Engineer: The target is a polymerase nucleotidyl transferase domain-containing protein from the Terrabacteria group: MIKGSIMKLKQLLFKKRKEILRIAAKHGAYNIRIFGSVARGEDNENSDIDFLIDYDLSKTSSWFPMGLIVELETLLKHKVDIATDDSLHEFIRDKILEEAIKL

The starting nanobody, numbered sequentially along its chain, is: QVQLQESGGGLVQPGSSLRLSCAASGFTFSRSYMAWVRQAPGKGPEWVSSITRKYGVTWYATSVKGRFSISRDNPSKTLYLQMNSLRPEDSAVYYCARFNSENRDFDDGYRGQGTQVTVSS

Modelled complex:
Amino acid sequence: MIKGSIMKLKQLLFKKRKEILRIAAKHGAYNIRIFGSVARGEDNENSDIDFLIDYDLSKTSSWFPMGLIVELETLLKHKVDIATDDSLHEFIRDKILEEAIKL
Amino acid sequence: QVQLQESGGGLVQPGSSLRLSCAASGFTFSRSYMAWVRQAPGKGPEWVSSITRKYGVTWYATSVKGRFSISRDNPSKTLYLQMNSLRPEDSAVYYCARFNSENRDFDDGYRGQGTQVTVSS
Repeated sequence: MIKGSIMKLKQLLFKKRKEILRIAAKHGAYNIRIFGSVARGEDNENSDIDFLIDYDLSKTSSWFPMGLIVELETLLKHKVDIATDDSLHEFIRDKILEEAIKL
Repeated sequence: QVQLQESGGGLVQPGSSLRLSCAASGFTFSRSYMAWVRQAPGKGPEWVSSITRKYGVTWYATSVKGRFSISRDNPSKTLYLQMNSLRPEDSAVYYCARFNSENRDFDDGYRGQGTQVTVSS
């Protein structure tokens, strides 16, 4: 039995990297990083996918970040949460930045 | 079932501040995207601000950016709107709303009764 051949979400995200970055750029987001259970390799098939992003106000839409979230959830078929540096509480910020993996 | 109860409105002078609250029940508040929508007499609804679920990323309509601040307290299942430097054109009934990502709609039949904000000199 080949349990080790089951793709973790991290591998899925890197496989779909081009599409994720294209969607993000369409919505004005860049410097796309993953964190949380997916970044630590502790995810399962029901895990949320946590993205840490930067954004350019001149390029964001009035539906930002909802439009970005909807498109990412459609692509990835998992719930997506988004954070920015300024939305993180200081007590968890260092941990998140340490574990974050750039796409 | 889903219930949303807005409060904190009132009659104030231009330049004043108000803080609106929205008590939520009947759904998993901490996993829901939330918004404030307002409606002035004789006008259609206008989106004001949104906040994401866990990490609290915020976004604002151009007309209120820099003056209003949306926030949430997940343990108490409460959404807030801090309104500073109020203007007469901010007068409206303010509603909180839950976003339904499948329908791409904040008005998933789960808006409260609203709270009236009136800014008049």

Analyst: All structures here are predicted, and every binding outcome is computed from their interfaces rather than measured.

Engineer: What happens with Y to F at position 55, G to V at position 56 and F to W at position 106?

Analyst: In the binder's CDR2, Y55 lies against target F35, D50, D81, I82, A83 and L88 and hydrogen-bonds to D50, while G56 grazes target S87. CDR3's F106 contacts target W63 and M66. Predicted binding is about the same, so the start remains the reference. F55 keeps much of the packing without the hydrogen bond, suggesting the hydroxyl is dispensable here. The other two keep their partners.

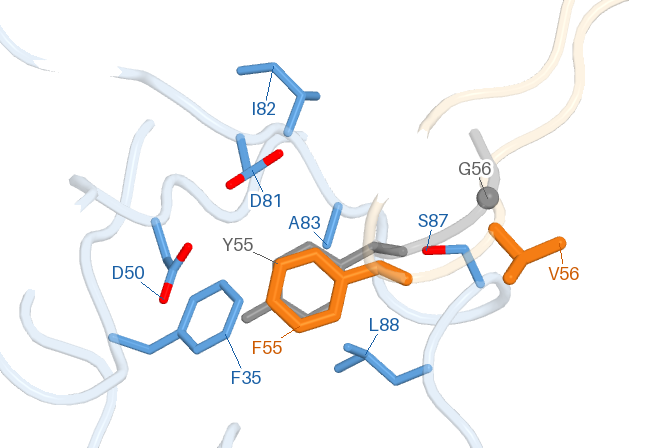
Y to F at position 55 and G to V at position 56, with old side chains gray, new ones orange and target residues, including F35, D50 and S87, blue. These views use one predicted model apiece and draw its polar contacts as dashes; the text counts only contacts that most of the models share.

Engineer: And G to A at position 56 alone?

Analyst: Glycine only brushes target S87. Expected binding is essentially unchanged, and the reference stays. Alanine finds no steady partner and the binder shifts, with gains and losses that may cancel.

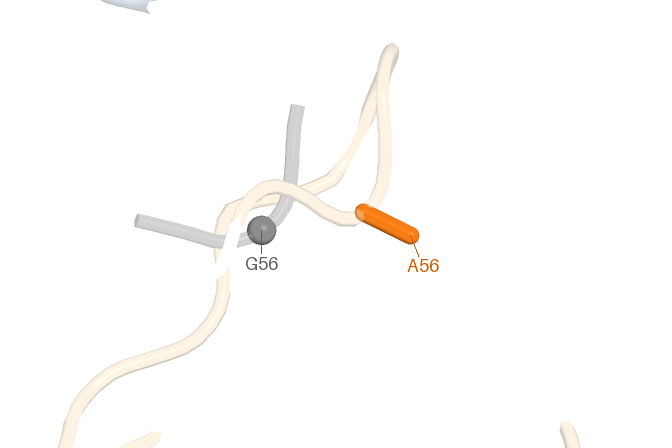
G to A at position 56, with no target residue close enough to draw.

Engineer: What about Y to M at position 33?

Analyst: This CDR1 tyrosine rests on the target's helical M66 and I69 and hydrogen-bonds to its V80 backbone. The mutant is expected to be a stronger binder and becomes the reference. Methionine keeps only I69, but the backbones of binder R53 and K54 gain hydrogen bonds to target D81. A slimmer, flexible side chain may let CDR2 settle against that strand.

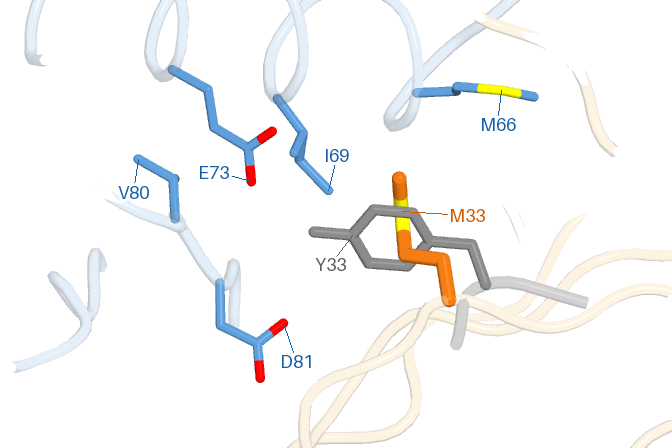
Y to M at position 33, near target M66, I69 and V80.

Engineer: Suppose we combine R to S at position 53, Y to W at position 55 and D to E at position 108?

Analyst: Binder R53 forms a salt bridge with target E73 and contacts V80 and D81. Binder Y55 occupies the target's F35 patch, and D108 has no steady partner. A weaker binder is expected, so the reference holds. Serine hydrogen-bonds to target D81, tryptophan keeps the patch and reaches target I96, and glutamate stays free. The lost salt bridge or larger ring could be responsible, but neither is isolated.

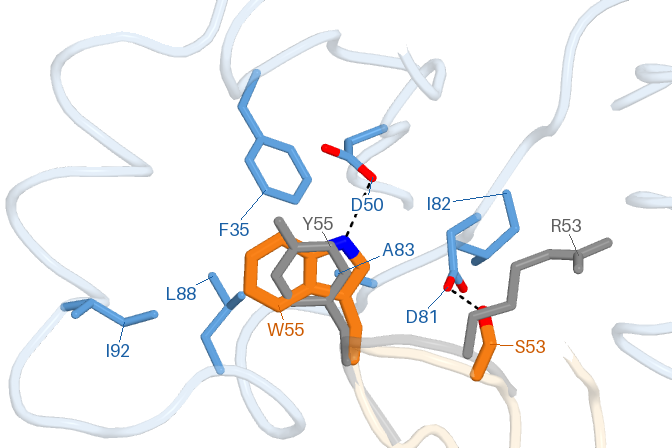
Y to W at position 55 and R to S at position 53, near target F35, D50 and D81.

Engineer: How does S to Y at position 32 fare?

Analyst: This CDR1 serine has no stable target contact. The mutant is expected to be a stronger binder, and the change carries forward. Tyrosine has no steady contact either, but binder K54 gains a salt bridge to target D48, and binder Y55 meets target I82. The effect is probably indirect.

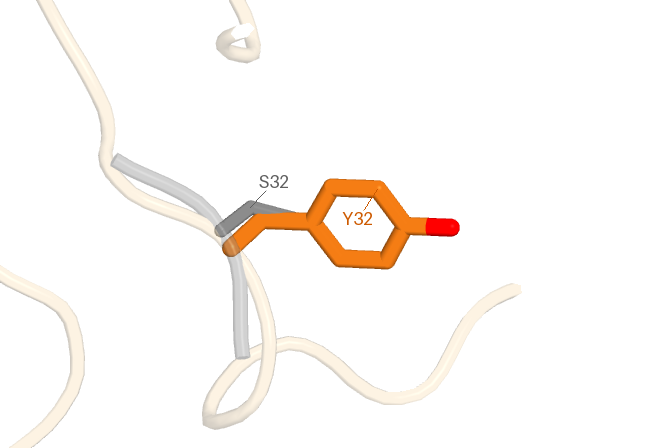
S to Y at position 32, with no target residue within drawing range.

Engineer: What about W to F at position 59?

Analyst: The tryptophan spreads across target W63, F64, P65 and M66. This is expected to be a much weaker binder and is dropped. Phenylalanine touches F64, P65 and the target's own Y55, while the binder shifts and loses salt bridges to target D48 and E73. The larger ring probably anchors it on this hydrophobic stretch.

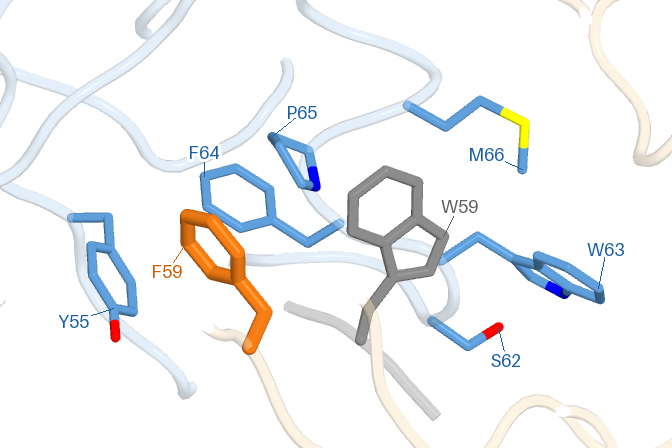
W to F at position 59, beside target W63, F64, P65 and M66.

Engineer: And T to S at position 52?

Analyst: Threonine lightly touches target P65, I69, D81 and I82. A far weaker binder is expected, so threonine stays. Serine grazes only D81 and I82, and binder Y55 loses contacts with target I82 and S87. The missing methyl group may brace CDR2, though such light contacts hardly explain so large an effect.

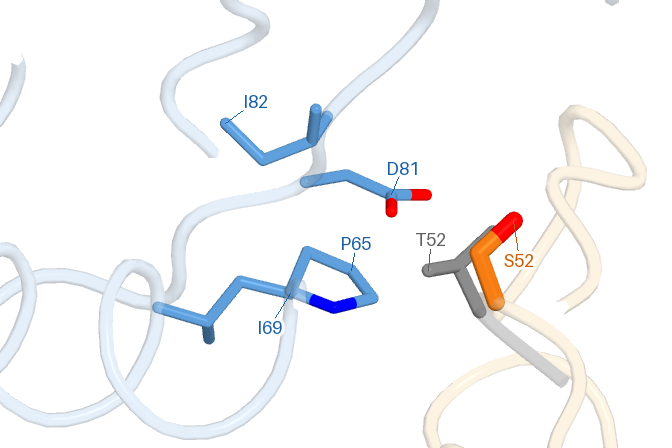
T to S at position 52, among target P65, I69, D81 and I82.

Engineer: What does Y to A at position 55 do?

Analyst: The tyrosine covers the patch around target F35, D50 and A83. The mutant is expected to be a much weaker binder and is discarded. No reliable binding arrangement emerges, so new contacts cannot be described. Removing the ring plausibly removes a main anchor.

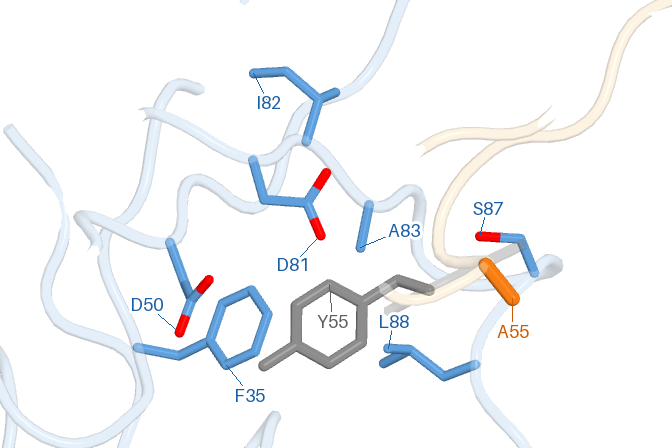
Y to A at position 55, with target F35, D50 and A83.

Engineer: How about S to A at position 101?

Analyst: This CDR3 serine skims target E73 and K79. Predicted binding stays level, so the reference keeps serine. Alanine has no steady contact, suggesting those glancing touches contribute little in this design.

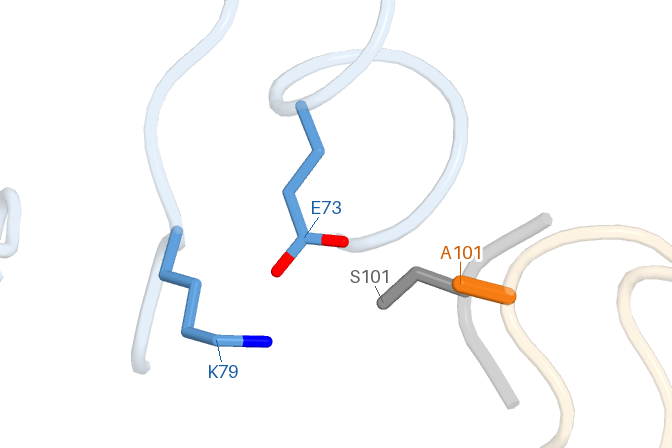
S to A at position 101, near target E73 and K79.

Engineer: And R to M at position 104?

Analyst: The arginine leans on V70 and hydrogen-bonds to T74, both in a target helix. This one is expected to be a weaker binder and is not kept. Methionine preserves the V70 contact but loses the hydrogen bond, so arginine's polar tip probably helps.

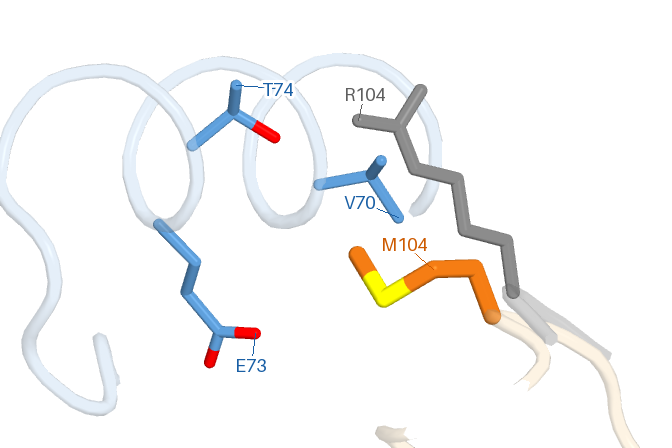
R to M at position 104, beside target V70, E73 and T74.

Engineer: What about R to I at position 53?

Analyst: The arginine pairs with target E73 and hydrogen-bonds to the V80 backbone, although it sits near the target's positive K79. A much weaker binder is expected, leaving the reference in place. Isoleucine only grazes target D81, and the binder shifts. A branched hydrophobic group may fit this polar site poorly.

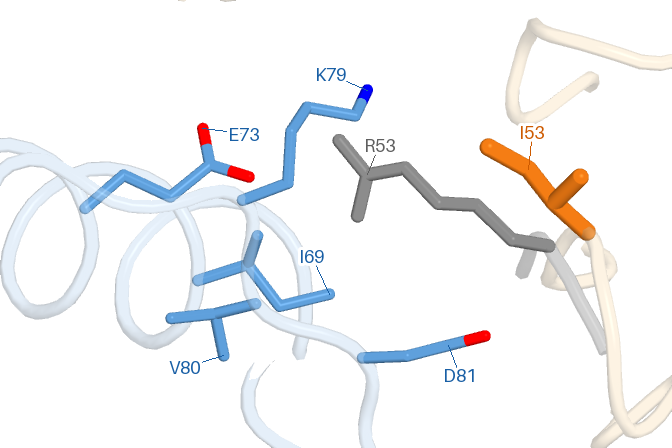
R to I at position 53, near target E73, K79, V80 and D81.

Engineer: And R to H at position 53?

Analyst: The same links to target E73 and V80 are involved. This mutant is also expected to be a far weaker binder and is set aside. Histidine rests against target D81 and makes neither link. It may take up room without offering arginine's reach or dependable charge.

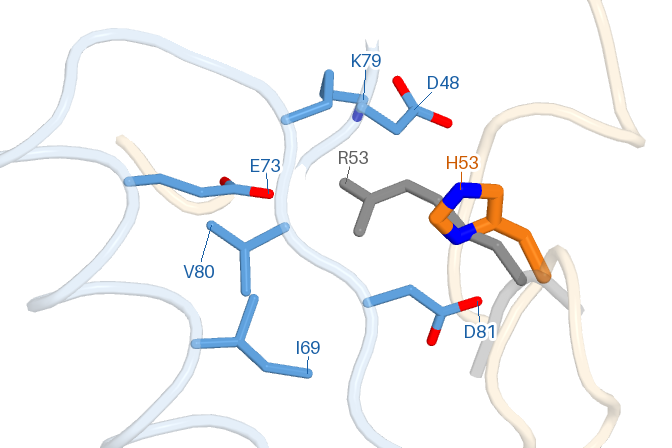
R to H at position 53, near target E73, V80 and D81.

Engineer: What if we combine R to D at position 31, R to K at position 53 and Y to I at position 55?

Analyst: Binder R31 pairs with target D48 and touches K79, R53 pairs with target E73, and Y55 covers the target's F35 patch. The combination is expected to be a much weaker binder and is dropped. It cannot be placed on the target with confidence. Aspartate may repel D48 and losing the ring may cost packing, but their effects cannot be separated.

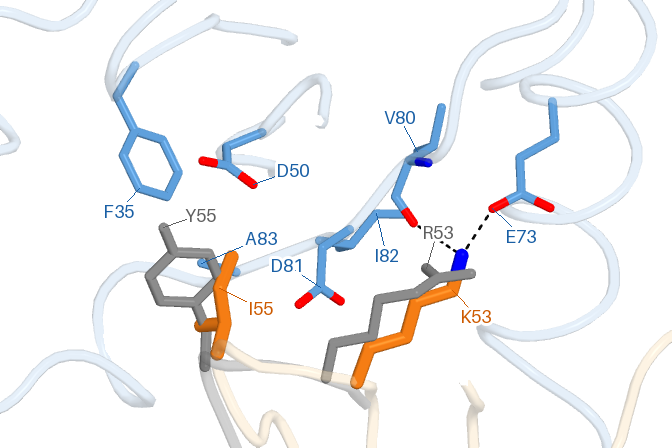
Y to I at position 55 and R to K at position 53, with target F35, D50 and E73.

Engineer: How about V to T at position 57, N to D at position 100 and R to P at position 104?

Analyst: Valine contacts target P65 and A83, asparagine has no steady partner, and arginine meets target V70 and T74. A far weaker binder is expected, so none is kept. Threonine leaves P65 and hydrogen-bonds to the target's I82 backbone, aspartate brushes V70, and proline keeps only V70. Both salt bridges to target D48 disappear. Added polarity at 57 or proline's rigidity could be disturbing the loops.

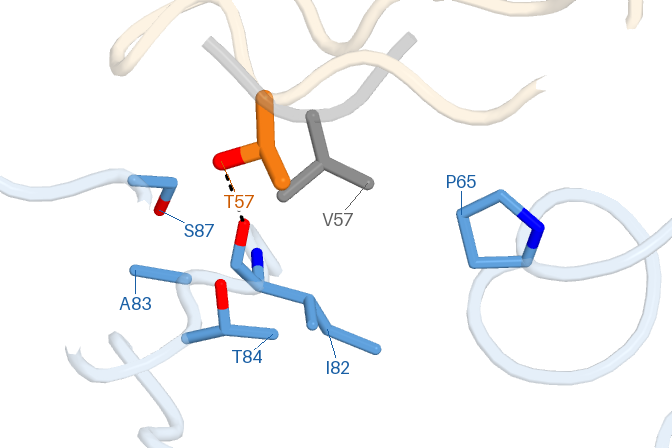
V to T at position 57, near target P65, I82, A83 and S87.

Engineer: And Y to L at position 55?

Analyst: Tyrosine spans the target's F35 patch and hydrogen-bonds to its D50. The mutant is expected to be a much weaker binder, so tyrosine stays. Leucine reaches only target F35 and D81. Hydrophobicity alone seems insufficient where a flat aromatic ring fits.

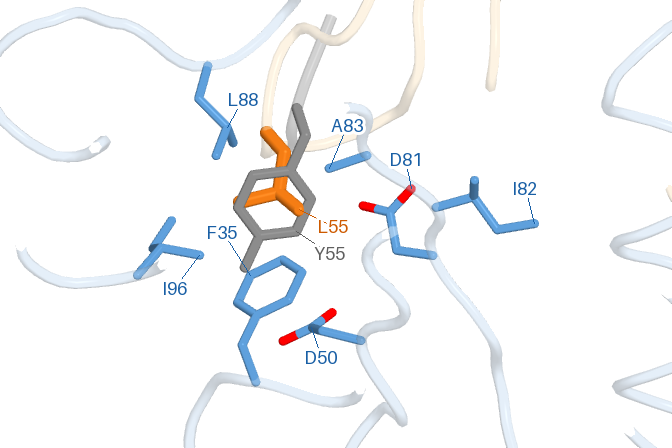
Y to L at position 55, beside target F35, D50 and D81.

Engineer: What about R to A at position 53, G to N at position 56 and N to D at position 100?

Analyst: Arginine links to target E73 and V80 near K79, glycine skims target S87, and asparagine lacks a steady contact. This mutant is expected to be a stronger binder and becomes the reference. The new residues touch the target lightly: alanine at D81, asparagine at H89, and aspartate at V70, E73 and K79. Binder S50 and T52 gain packing against target M66. Less repulsion near K79 and a small residue at 53 might allow a closer fit, but no single change can take the credit.

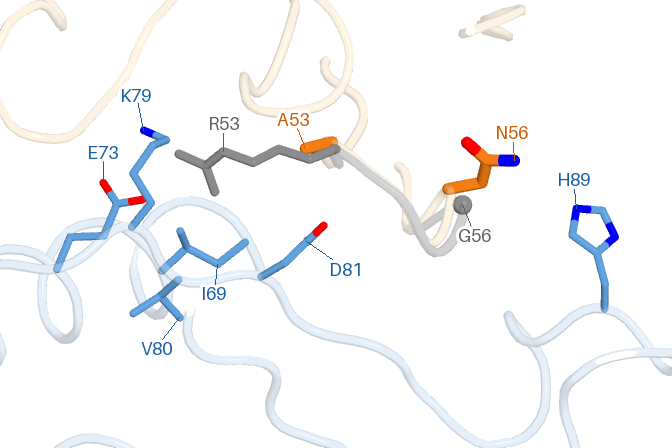
R to A at position 53 and G to N at position 56, near target E73, K79, D81 and H89.

Engineer: And V to M at position 57?

Analyst: Valine now sits against target P65. A much weaker binder is expected, and the reference stands. Methionine instead reaches target Y55, I82 and T84, while binder T52 loses target M66 and I69. The longer chain may push CDR2 out of place.

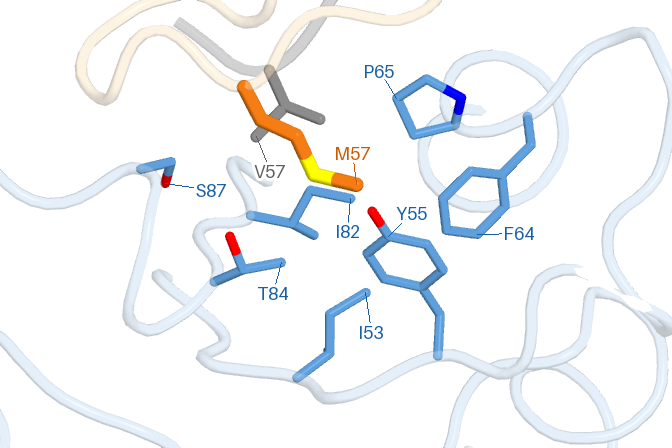
V to M at position 57, among target Y55, P65, I82 and T84.

Engineer: Which design is best overall?

Analyst: It carries Y to M at position 33, S to Y at position 32, R to A at position 53, G to N at position 56 and N to D at position 100. Its interface is confidently modelled, and it is expected to be a much stronger binder than the start: QVQLQESGGGLVQPGSSLRLSCAASGFTFSRYMMAWVRQAPGKGPEWVSSITAKYNVTWYATSVKGRFSISRDNPSKTLYLQMNSLRPEDSAVYYCARFDSENRDFDDGYRGQGTQVTVSS

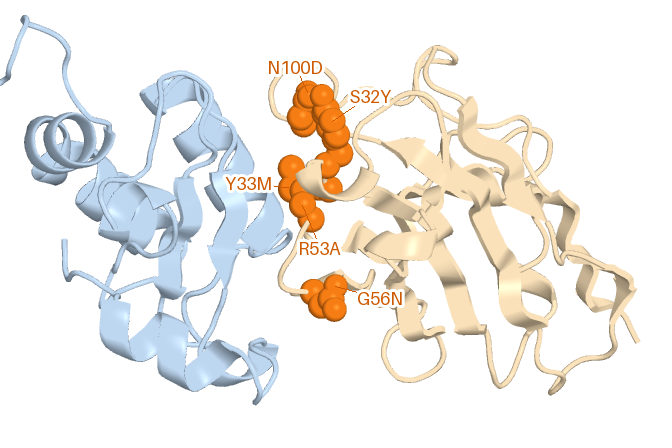
The final complex, with the target pale blue, the binder pale orange and side chains that differ from the start as orange spheres.

Engineer: What does this target want from a binder?

Analyst: The predictions favor an interface centered on CDR2: a tyrosine-sized aromatic ring at 55 against target F35, D50 and the D81 to A83 strand, tryptophan at 59 by the target's W63 loop, and compact, branched T52 and V57 near target P65 to I69. Around these they favor binder M33 on the target helix, Y32 beside it, and R104 by target V70. Binder R31 pairs with target D48, though its contribution is never isolated.

At binder position 53, they favor arginine over isoleucine or histidine, and alanine over arginine when N56 and D100 accompany it. They argue against removing the ring at 55, shrinking 52 or 59, lengthening 57 or giving up the polar tip at 104.